# Sequence determinants of a predicted minibinder interface on a bacterial NodB homology domain

## Target and site

The target was a NodB homology domain-containing protein from Bacteria. Domains of this family are best known as deacetylases that act on carbohydrates. The sequence used may represent one domain of the protein.

Target sequence: MKSILPLTLLCLTIALAWRSFAIEPAPNKLVVLTFDDSVASHATFVGPLLKKHGFGATFFITEGFEFLVDKTHYMTWGQIKALETDGFEIGNHTRKHAGVTKQKPEQLAADVEYIEQKCAEHGIAKPVSFCYPGYQTSEAAVNLLRERGYLFARAGGAQAFDPVKGEPLLMPQAFDGKPESTLEQFKAAVAQAKDGKIAVMTFHGVPDIKHPWVNTDPAKFESYLQHLKDEGCTVIAMRDLTKYLAPKKSNP

The site consisted almost entirely of loops. It included the target's F65 and E66, K102 and K104, the stretch K178, P179 and E180, and the stretch K210, H211, P212 and W213. Q107 was the one site residue in a helix. The surface was therefore mixed: aromatic and proline faces at F65, P179, P212 and W213, acidic groups at E66 and E180, and basic groups at K102, K104, K178 and K210.

The structures are predictions, and the binding outcomes were estimated by computer from scores of the predicted interfaces; neither has been measured.

## Starting design

The binder was a 67-residue minibinder.

Starting sequence: MTEEEEILAELDYYEDKISQGEAQAKKLKKNGGLYRKAVDAIEARLKELREKREGVKERIKEHRRRQ

Structure prediction before any mutation:
């Protein structure tokens, strides 16, 4: 008689049903601010300004570029730790900022681990959020991040993230701050944060002296933050998405 | 990574950043001078990056001569 075999199948069925459990729709006006490339203005301008507004954010850290030799235009690890102490998330942007498709898998793994080790050395929590250097993605990179316990990862794009259909380890950006970006373009990106979708915003330096093609002017950035305040947006770090993307709970 | 692989990775980094800066400057120049300050900043940084790239190219040549 085959009655004992269904217990193992029942456990798998329950696990599969639990994994497909519907998430609650994200609230409208949920915005994630992200800042790439370890730029000194993240510590000297962005952090203090966001703290003043009570906004969360994620800073994606790399030792690529001129990080090791230029402490005028790139953060020190002490400044990175201070951002975490102020309540901001520290995310992983790889050691060398090399594209994930241009490296052997073991080199990518080492570059990810290096940032985790540097965080540990400086008393910073292990990152659970990742940003793809150069917006290059691969299935191998997604699998590596999942295996290492990452919850979220942002690439490029031009749309809000849909958590029902999308992969949280391949989140698109709704906005990519550049010198020609306008307040109206920022407002349009914020307006996409509805119907359970989340607007994930990409910035580099504010200002960005070493990569002026991705520069955001400080005064323009302040106008973006004023819009978030005027709209009553919920502005969070990427890690805080776990508070809004939880499985639907029973309500007795 | 080998020493040569590290130098080539650095060269690839500068080539990528130069490509990004050139593309953005070209895009912004189409706007009749509206973004002149941004274009000037990009062109100044491109000059620096091209000099660094040439330095990396010389390091590749020297490394290979030692092989």
């Amino acid at each position: 008689m085959k009655s004992i075999l269904p217990l193992t199948l029942l456990c798998l069925t329950i696990a599969l049903a639990w994994r497909s459990f519907a998430i609650e729709p994200a609230p409208n006006k949920l915005v994630v601010l992200t800042f790439d490339d370890s730029v000194a203005s993240h510590a000297t301008f962005v952090g203090p300004l966001l703290k003043k507004h009570g906004f969360g954010a994620t800073f994606f850290i790399t030792e690529g570029f001129e990080f090791l030799v230029d402490k005028t235009h790139y953060m020190t690890w002490g400044q990175i730790k201070a951002l975490e102490t102020d309540g901001f998330e520290i995310g992983n942007h790889t050691r060398k900022h090399a594209g994930v498709t241009k490296q052997k898998p073991e080199q990518l793994a080492a570059d990810v681990e290096y940032i985790e080790q540097k965080c540990a050395e400086h008393g910073i929590a292990k990152p659970v959020s990742f940003c793809y250097p150069g917006y290059q993605t691969s299935e191998a990179a997604v699998n590596l991040l999942r295996e290492r316990g990452y919850l979220f990862a942002r690439a490029g794009g031009a749309q809000a993230f849909d958590p029902v259909k999308g992969e949280p380890l391949l989140m698109p950006q709704a906005f990519d701050g550049k010198p020609e970006s306008t307040l109206e373009q920022f407002k349009a990106a914020v307006a996409q944060a509805k119907d359970g979708k989340i607007a994930v915003m990409t910035f580099h330096g504010v200002p960005d002296i070493k990569h002026p093609w991705v520069n955001t002017d400080p005064a323009k950035f302040e106008s973006y933050l004023q819009h978030l305040k005027d709209e009553g947006c919920t502005v969070i770090a990427m890690r805080d998405l776990t508070k809004y993307l939880a499985p639907k709970k029973s309500n007795p | 990574m080998t020493e040569e692989e590290e130098i080539l990775a650095e060269l690839d980094y500068y080539e990528d950043k130069i490509s990004q800066g050139e593309a953005q400057a070209k895009k912004l120049k189409k706007n009749g001078g509206l973004y002149r300050k941004a274009v000037d900043a990009i062109e100044a940084r491109l000059k620096e990056l091209r000099e660094k790239r040439e330095g990396v190219k010389e390091r590749i040549k020297e490394h290979r001569r030692r092989q």

Two of its helices, joined by a loop, faced the target. On helix 1, D12 formed a salt bridge with the target's K102, Y13 packed on F65, and K17 packed on F65 and W213. Further along, Q20 and Q24 both lay against W213, with hydrogen bonds to W213 and E180 respectively. K27 paired with E180 in a salt bridge, and L28 packed on the same residue.

In the connecting loop, Y35 also packed on E180. On helix 2, A38 met P179, A41 met P212, and I42 covered both P212 and W213. R45 formed a salt bridge with E66 and lay over K210, P212 and W213, although its charge was also close to that of K210. L49 packed on W213, and K52 formed a second salt bridge with E66. M1, at the start of the chain, rested on Q107.

This design was the first incumbent. Each variant below was compared with the incumbent of its moment.

## K17W with A41V

This variant combined two swaps, K17W on helix 1 and A41V on helix 2. It was far inferior to the incumbent by the score, and the starting design stayed in place. Before the change, K17 packed on the target's F65 and W213, and A41 packed on P212. The model could not place the variant with confidence, so its new contacts cannot be read. Both swaps added bulk at positions already against the target, which may have crowded the interface, but the pair does not show which one did the harm.

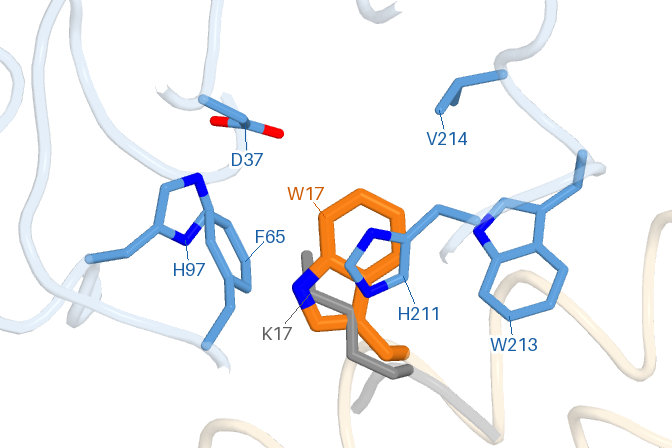
Close-up of K17W, with the old side chain in gray, the new one in orange and target residues including F65, H211 and W213 in blue. Dashes in these pictures mark polar contacts in a single prediction; some don't hold up in repeat predictions, and the text doesn't count them.

## Q24F

The next variant carried a single swap on helix 1, Q24F. It scored far below the incumbent, which was retained. Q24 had made a hydrogen bond to the target's E180 while packing on W213. Phenylalanine could still offer a surface to W213, but its side chain cannot hydrogen-bond to an acid. Losing that polar partner is a plausible reason for the drop, though no reliable placement of F24 was available to confirm it.

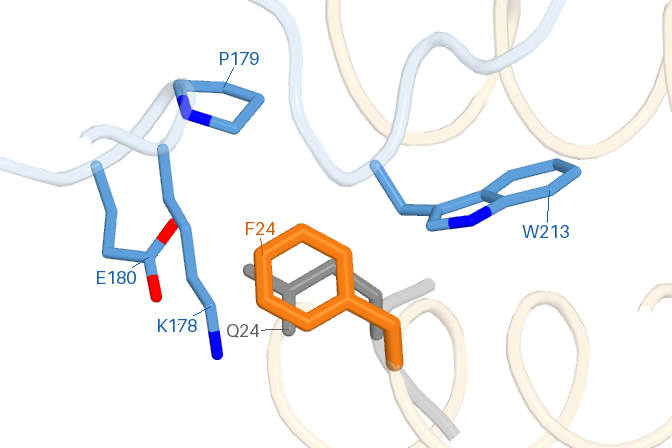
Close-up of Q24F, with the target's K178, P179, E180 and W213.

## Y13K with I42V

Here Y13K on helix 1 was joined by I42V on helix 2. The score put the pair far behind the incumbent, and neither swap was kept. Y13 had packed on the target's F65, and I42 on P212 and W213. Lysine gives up the aromatic ring that faced F65, while valine is only slightly smaller than isoleucine. The first change is the more drastic on chemical grounds, but the two were not separated, and the predicted pose was too uncertain to show what became of either contact.

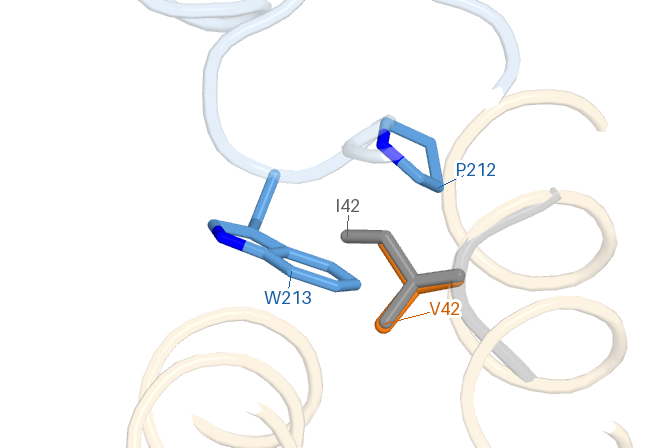
Close-up of I42V, with the variant laid onto the earlier design's pose, near the target's P212 and W213.

## L28K with K52E

This variant paired L28K on helix 1 with K52E on helix 2. By the score it was inferior by a large margin, so the incumbent was unchanged. L28 had packed on the target's E180, and K52 had formed a salt bridge with E66. K52E replaced a base with an acid opposite an acid, so repulsion from E66 is a likely contributor. The new lysine at 28 had the opposite charge to E180, yet any benefit from that did not rescue the pair. The model gave no dependable view of either new side chain.

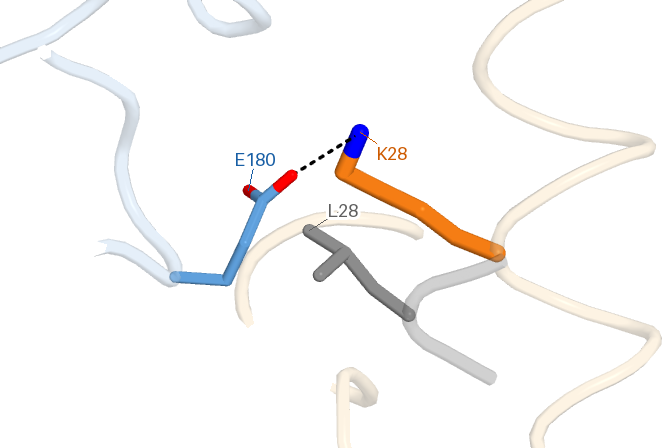
Close-up of L28K, with the target's E180.

## L28Q with A41I

Two swaps were made together, L28Q on helix 1 and A41I on helix 2. The variant scored far below the incumbent, and the starting design was carried on. L28 had lain against the target's E180, and A41 against P212. Glutamine is polar where leucine was greasy, and isoleucine is much larger than alanine. Either change might have disturbed the fit, but they came as a pair and the binding pose was not predicted with confidence.

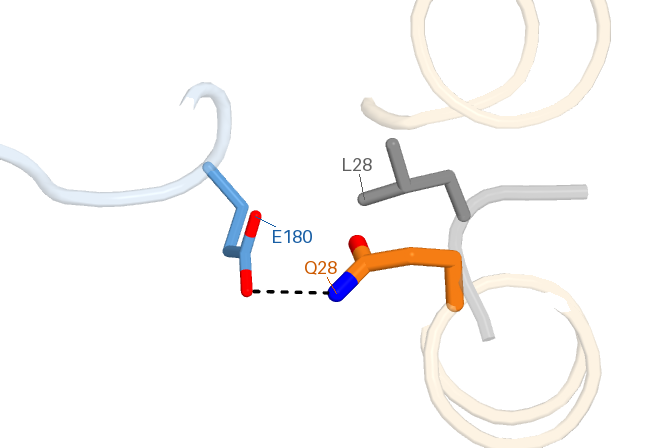
Close-up of L28Q, with the target's E180.

## L28Y

This variant changed position 28 alone, with L28Y. It was again far inferior by the score, and L28 was kept. The local contacts looked sound: Y28 still packed on the target's E180 and added a hydrogen bond to it. Elsewhere, however, D12 lost its salt bridge with K102, Q24 lost its hydrogen bond to E180, and Q20 no longer packed on W213. New contacts from K17 to H211 and from E48 to K210 did not make up the difference. The larger tyrosine may have shifted the binder, gaining one bond at the expense of several others.

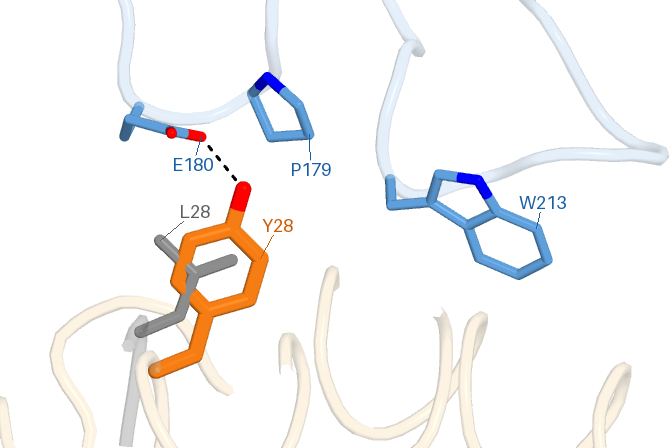
Close-up of L28Y, with the target's P179, E180 and W213.

## Y35R with K52E

Y35R, in the loop, was combined with K52E on helix 2. The outcome was far below the incumbent by the score, and both swaps were dropped. Y35 had packed on the target's E180, and K52 had been paired with E66. Arginine could in principle attract E180, but the acid at position 52 again faced the acidic E66, which probably counted against the variant. With no trustworthy pose and two changes at once, the loss cannot be divided between them.

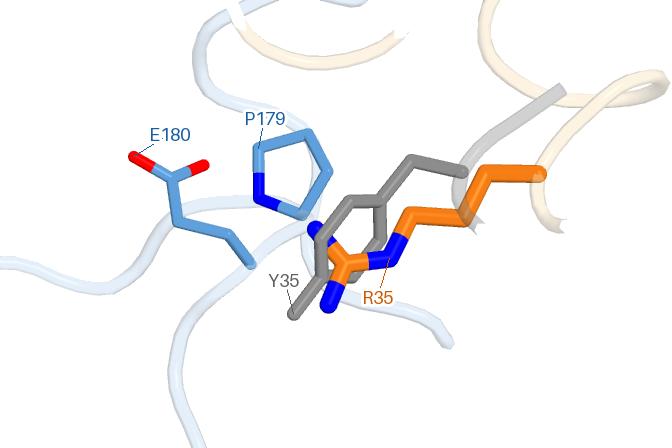
Close-up of Y35R, with the target's P179 and E180.

## D12L with I42M

This variant joined D12L on helix 1 to I42M on helix 2. It was far inferior to the incumbent by the score, so the incumbent stood. M42 kept the packing of I42 on the target's P212 and W213. L12, by contrast, made no lasting contact, and the salt bridge between D12 and K102 disappeared. K17 also stopped packing on W213, and Q20 lost its hydrogen bond there. An uncharged leucine cannot pair with a lysine, which fits the lost salt bridge, but the effect of the methionine was not isolated.

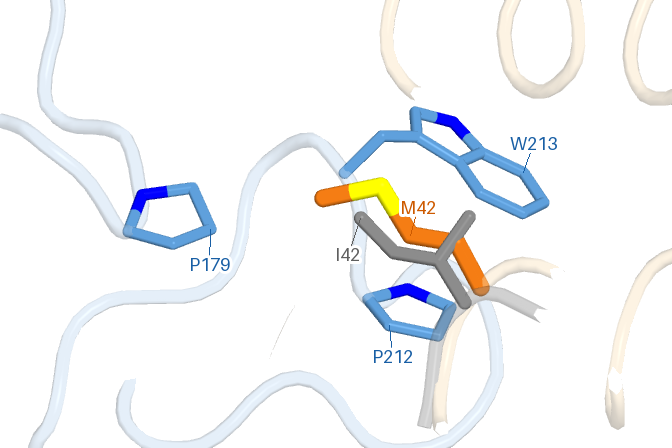
Close-up of I42M, with the target's P179, P212 and W213.

## M1K

A single swap, M1K, was made at the start of the chain. The variant was inferior by the score, plainly but not drastically, and M1 was retained. The methionine had packed on the target's Q107; the lysine held no steady contact with the target. Exchanging a nonpolar side chain for a charged one, with no acidic partner recorded, may have favored water over the surface.

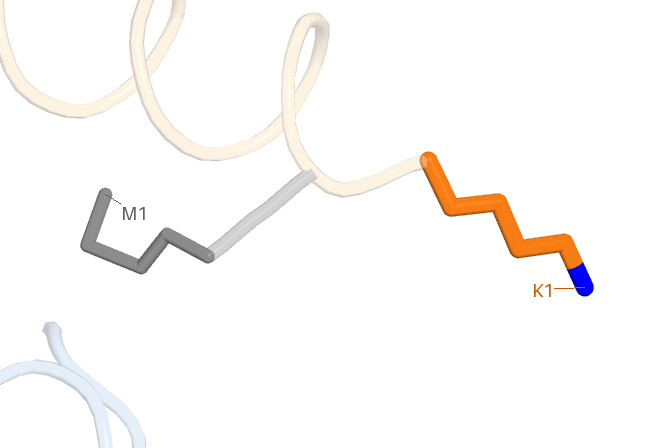
Close-up of M1K, with the old binder laid onto the new pose and no target residue close enough to be drawn.

## A38S

On helix 2, A38S was tried alone. It was superior to the incumbent by the score, a clear gain, and S38 was carried forward. The contact itself did not change: alanine had packed on the target's P179, and serine did the same. Serine is only a little larger than alanine, so it could be accommodated there, but the contacts do not explain why it scored higher.

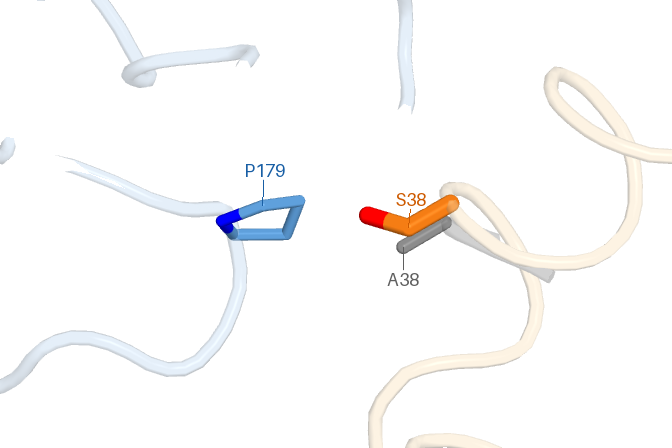
Close-up of A38S, with the target's P179.

## D16G with L49A

Starting now from the design with S38, this variant combined D16G on helix 1 with L49A on helix 2. It fell far below the incumbent by the score and was set aside. D16 had made no steady contact with the target, while L49 had packed on W213. Glycine tends to loosen a helix, and alanine offers much less nonpolar surface than leucine. Either could have contributed, but the swaps were not tested apart and the model was unsure of the pose.

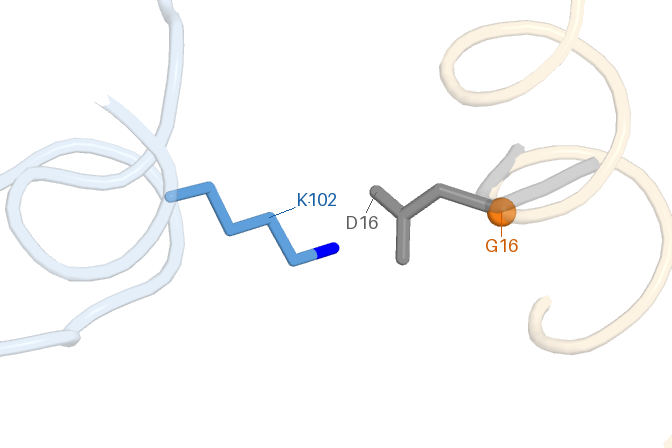
Close-up of D16G, with the variant laid onto the earlier design's pose, near the target's K102.

## K17Q

The single swap K17Q returned to a position on helix 1 that had been changed before. The variant scored clearly above the incumbent, and Q17 joined S38 in the new one. Q17 still packed on the target's F65 and W213, as K17 had, although Q20 lost its hydrogen bond to W213. K17 had no acidic partner, so removing an unpaired charge may have helped. Tryptophan had removed that charge too, but it was far bulkier and arrived with A41V.

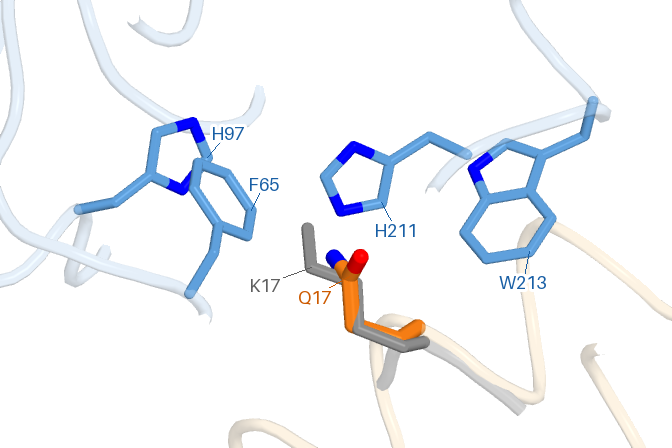
Close-up of K17Q, with the target's F65, H97, H211 and W213.

## E5Y with D12Q

Two helix 1 swaps were combined here, E5Y and D12Q. The variant was level with the incumbent by the score, and neither change was adopted. E5 had made only a marginal contact with the target's K104, whereas Y5 packed on Q107. At position 12, glutamine still packed on K102 but, being uncharged, lost the salt bridge. E6 gained a salt bridge with K96. These gains and losses may have roughly cancelled, though the separate effects remain unknown.

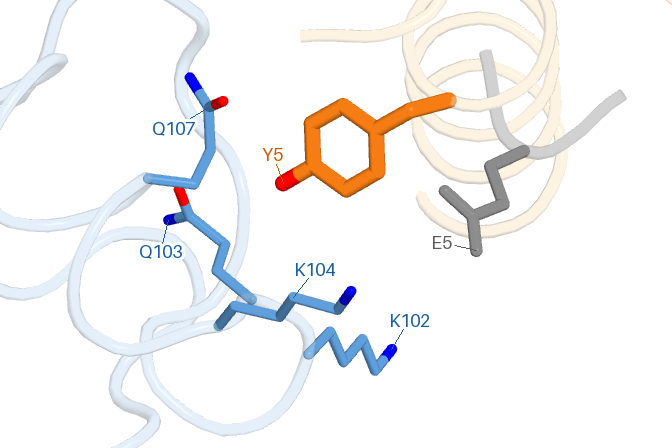
Close-up of E5Y, with the target's K102, Q103, K104 and Q107.

## I42K

Position 42 on helix 2 was then changed by itself, with I42K. This variant was far inferior by the score, and the incumbent kept its isoleucine. I42 had packed on the target's P212 and W213. A charged lysine is poorly suited to replace a nonpolar side chain between a proline and a tryptophan, which is the likeliest reason for the fall. The predicted placement was too uncertain to show where K42 went.

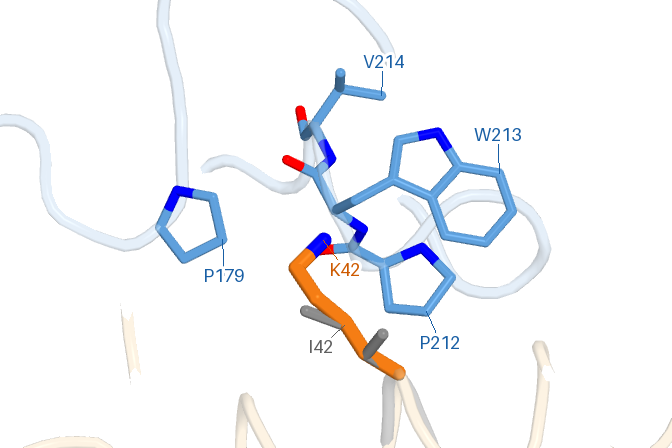
Close-up of I42K, with the variant laid onto the earlier design's pose, near the target's P179, P212, W213 and V214.

## N31M with L34K

This variant paired N31M, at the end of helix 1, with L34K in the loop that follows. It was superior to the incumbent by the score, again by a clear margin, and both swaps were carried forward. Neither N31 nor L34 had held a steady contact with the target. M31 now packed on E180, while K34 still touched nothing consistently. The longer, flexible methionine probably reached a surface that asparagine had not, but the gain belongs to the pair, since neither swap was tested alone.

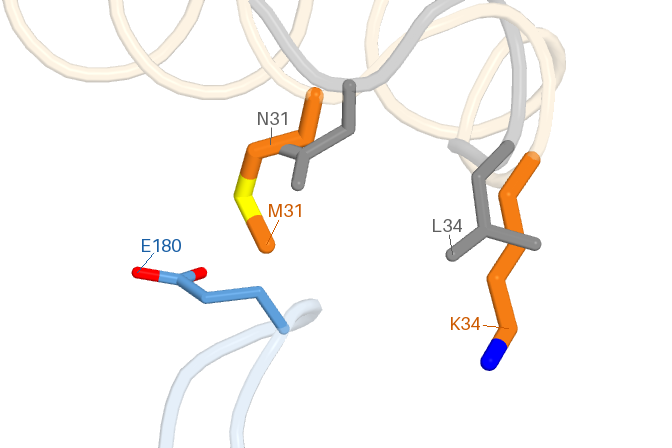
Close-up of N31M and L34K, with the target's E180.

## Q24E with L28R

Q24E and L28R were introduced together on helix 1. The pair scored far below the incumbent, and Q24 and L28 were kept. R28 appeared well engaged: it formed a salt bridge with the target's E180, packed on P179 and hydrogen-bonded to the backbone of W213. E24 still packed on W213, but its negative charge now sat close to that of E180, where Q24 had made a hydrogen bond. That repulsion may have outweighed the new contacts, although the share due to R28 is unknown.

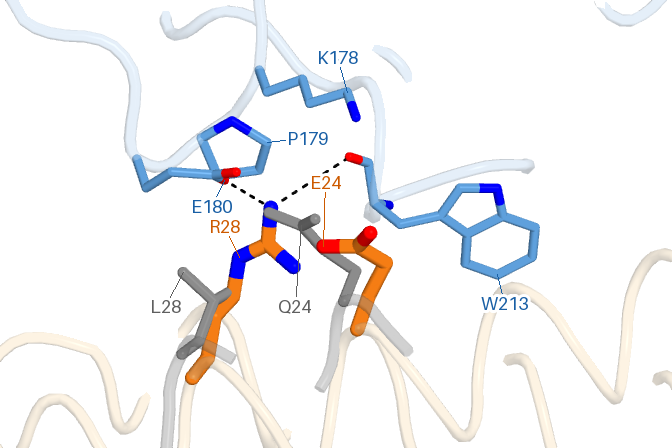
Close-up of L28R and Q24E, with the target's K178, P179, E180 and W213.

## Y35R

The loop swap Y35R was now tested without a companion. It was inferior to the incumbent by the score, a plain loss rather than a large one, and Y35 remained. Y35 had packed on both P179 and E180 of the target, while R35 made only a slight contact with E180. Arginine's opposite charge evidently did not compensate for the missing aromatic surface in this prediction.

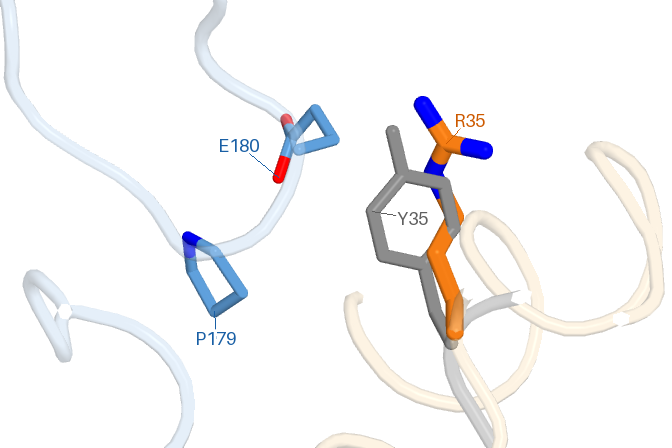
Close-up of Y35R, with the target's P179 and E180.

## Y13W

On helix 1, Y13W exchanged one aromatic residue for another. The score could not separate the variant from the incumbent, so Y13 was kept. W13 still packed on the target's F65 and added a hydrogen bond to the backbone of H97. D16 gained a salt bridge with K102, but Q17 lost its hydrogen bond to H211. Keeping an aromatic ring against F65 probably preserved the main contact, while the other changes may have offset one another.

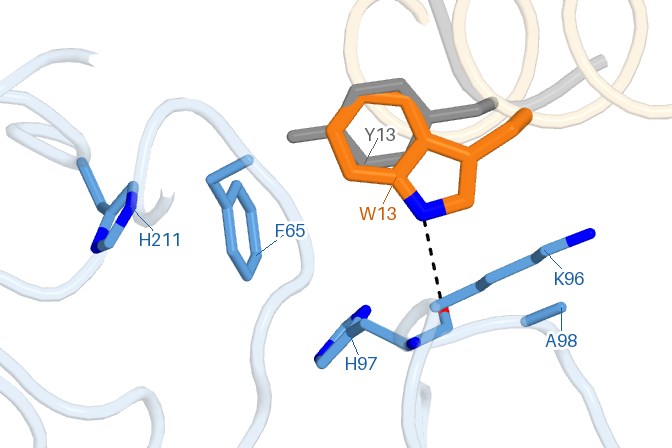
Close-up of Y13W, with the target's F65, K96, H97, A98 and H211.

## Best design overall

The best design was the starting sequence with K17Q, N31M, L34K and A38S. It was far superior to the starting design by the score, and its interface was predicted with confidence.

Final sequence: MTEEEEILAELDYYEDQISQGEAQAKKLKKMGGKYRKSVDAIEARLKELREKREGVKERIKEHRRRQ

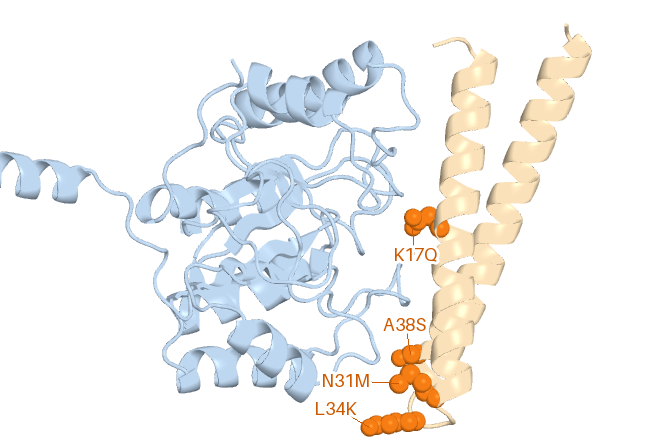
The whole final complex, with the target in pale blue, the binder in pale orange and the side chains that differ from the start as orange spheres.

## What this target wants from a binder

The predictions favored a binder that covers the target's proline and tryptophan surfaces with modest nonpolar side chains and meets its charged residues with suitable partners.

At position 42, facing P212 and W213, the predictions favored isoleucine. Lysine alone was heavily penalized. Valine and methionine appeared only in losing pairs, so their own effects are open. Position 41, against P212, held alanine throughout; valine and isoleucine also failed only in company, which makes added bulk there a risk rather than a proven fault. Serine was the better choice at 38, beside P179. L49 is best kept against W213, with the caution that its loss was tested only alongside D16G.

Position 13 called for an aromatic residue against F65: tyrosine and tryptophan scored alike, while lysine failed in a pair. At position 17, neutral glutamine outscored lysine, and tryptophan fared badly together with A41V.

Around E180, a favorable local contact was not enough. Glutamine at 24 served both E180 and W213; phenylalanine lost heavily, as did glutamate in a pair. Leucine at 28 was never improved upon. Tyrosine failed there alone, and lysine, glutamine and arginine failed in combinations, even though tyrosine and arginine both engaged E180. Y35 was favored over arginine, and methionine at 31 was a promising addition, though its benefit was not separated from that of L34K.

Charge pairing mattered at the edges, with less certainty. K52 sat opposite E66, and both variants that placed an acid there lost badly, each with a second swap. D12 paired with K102, but glutamine with E5Y held level, so that salt bridge may be replaceable. At the start of the chain, methionine was preferred to lysine near Q107.

In short, the predictions favor keeping the nonpolar and aromatic contacts, avoiding acids beside E66 and E180, and judging any new bond by what the rest of the interface gives up for it.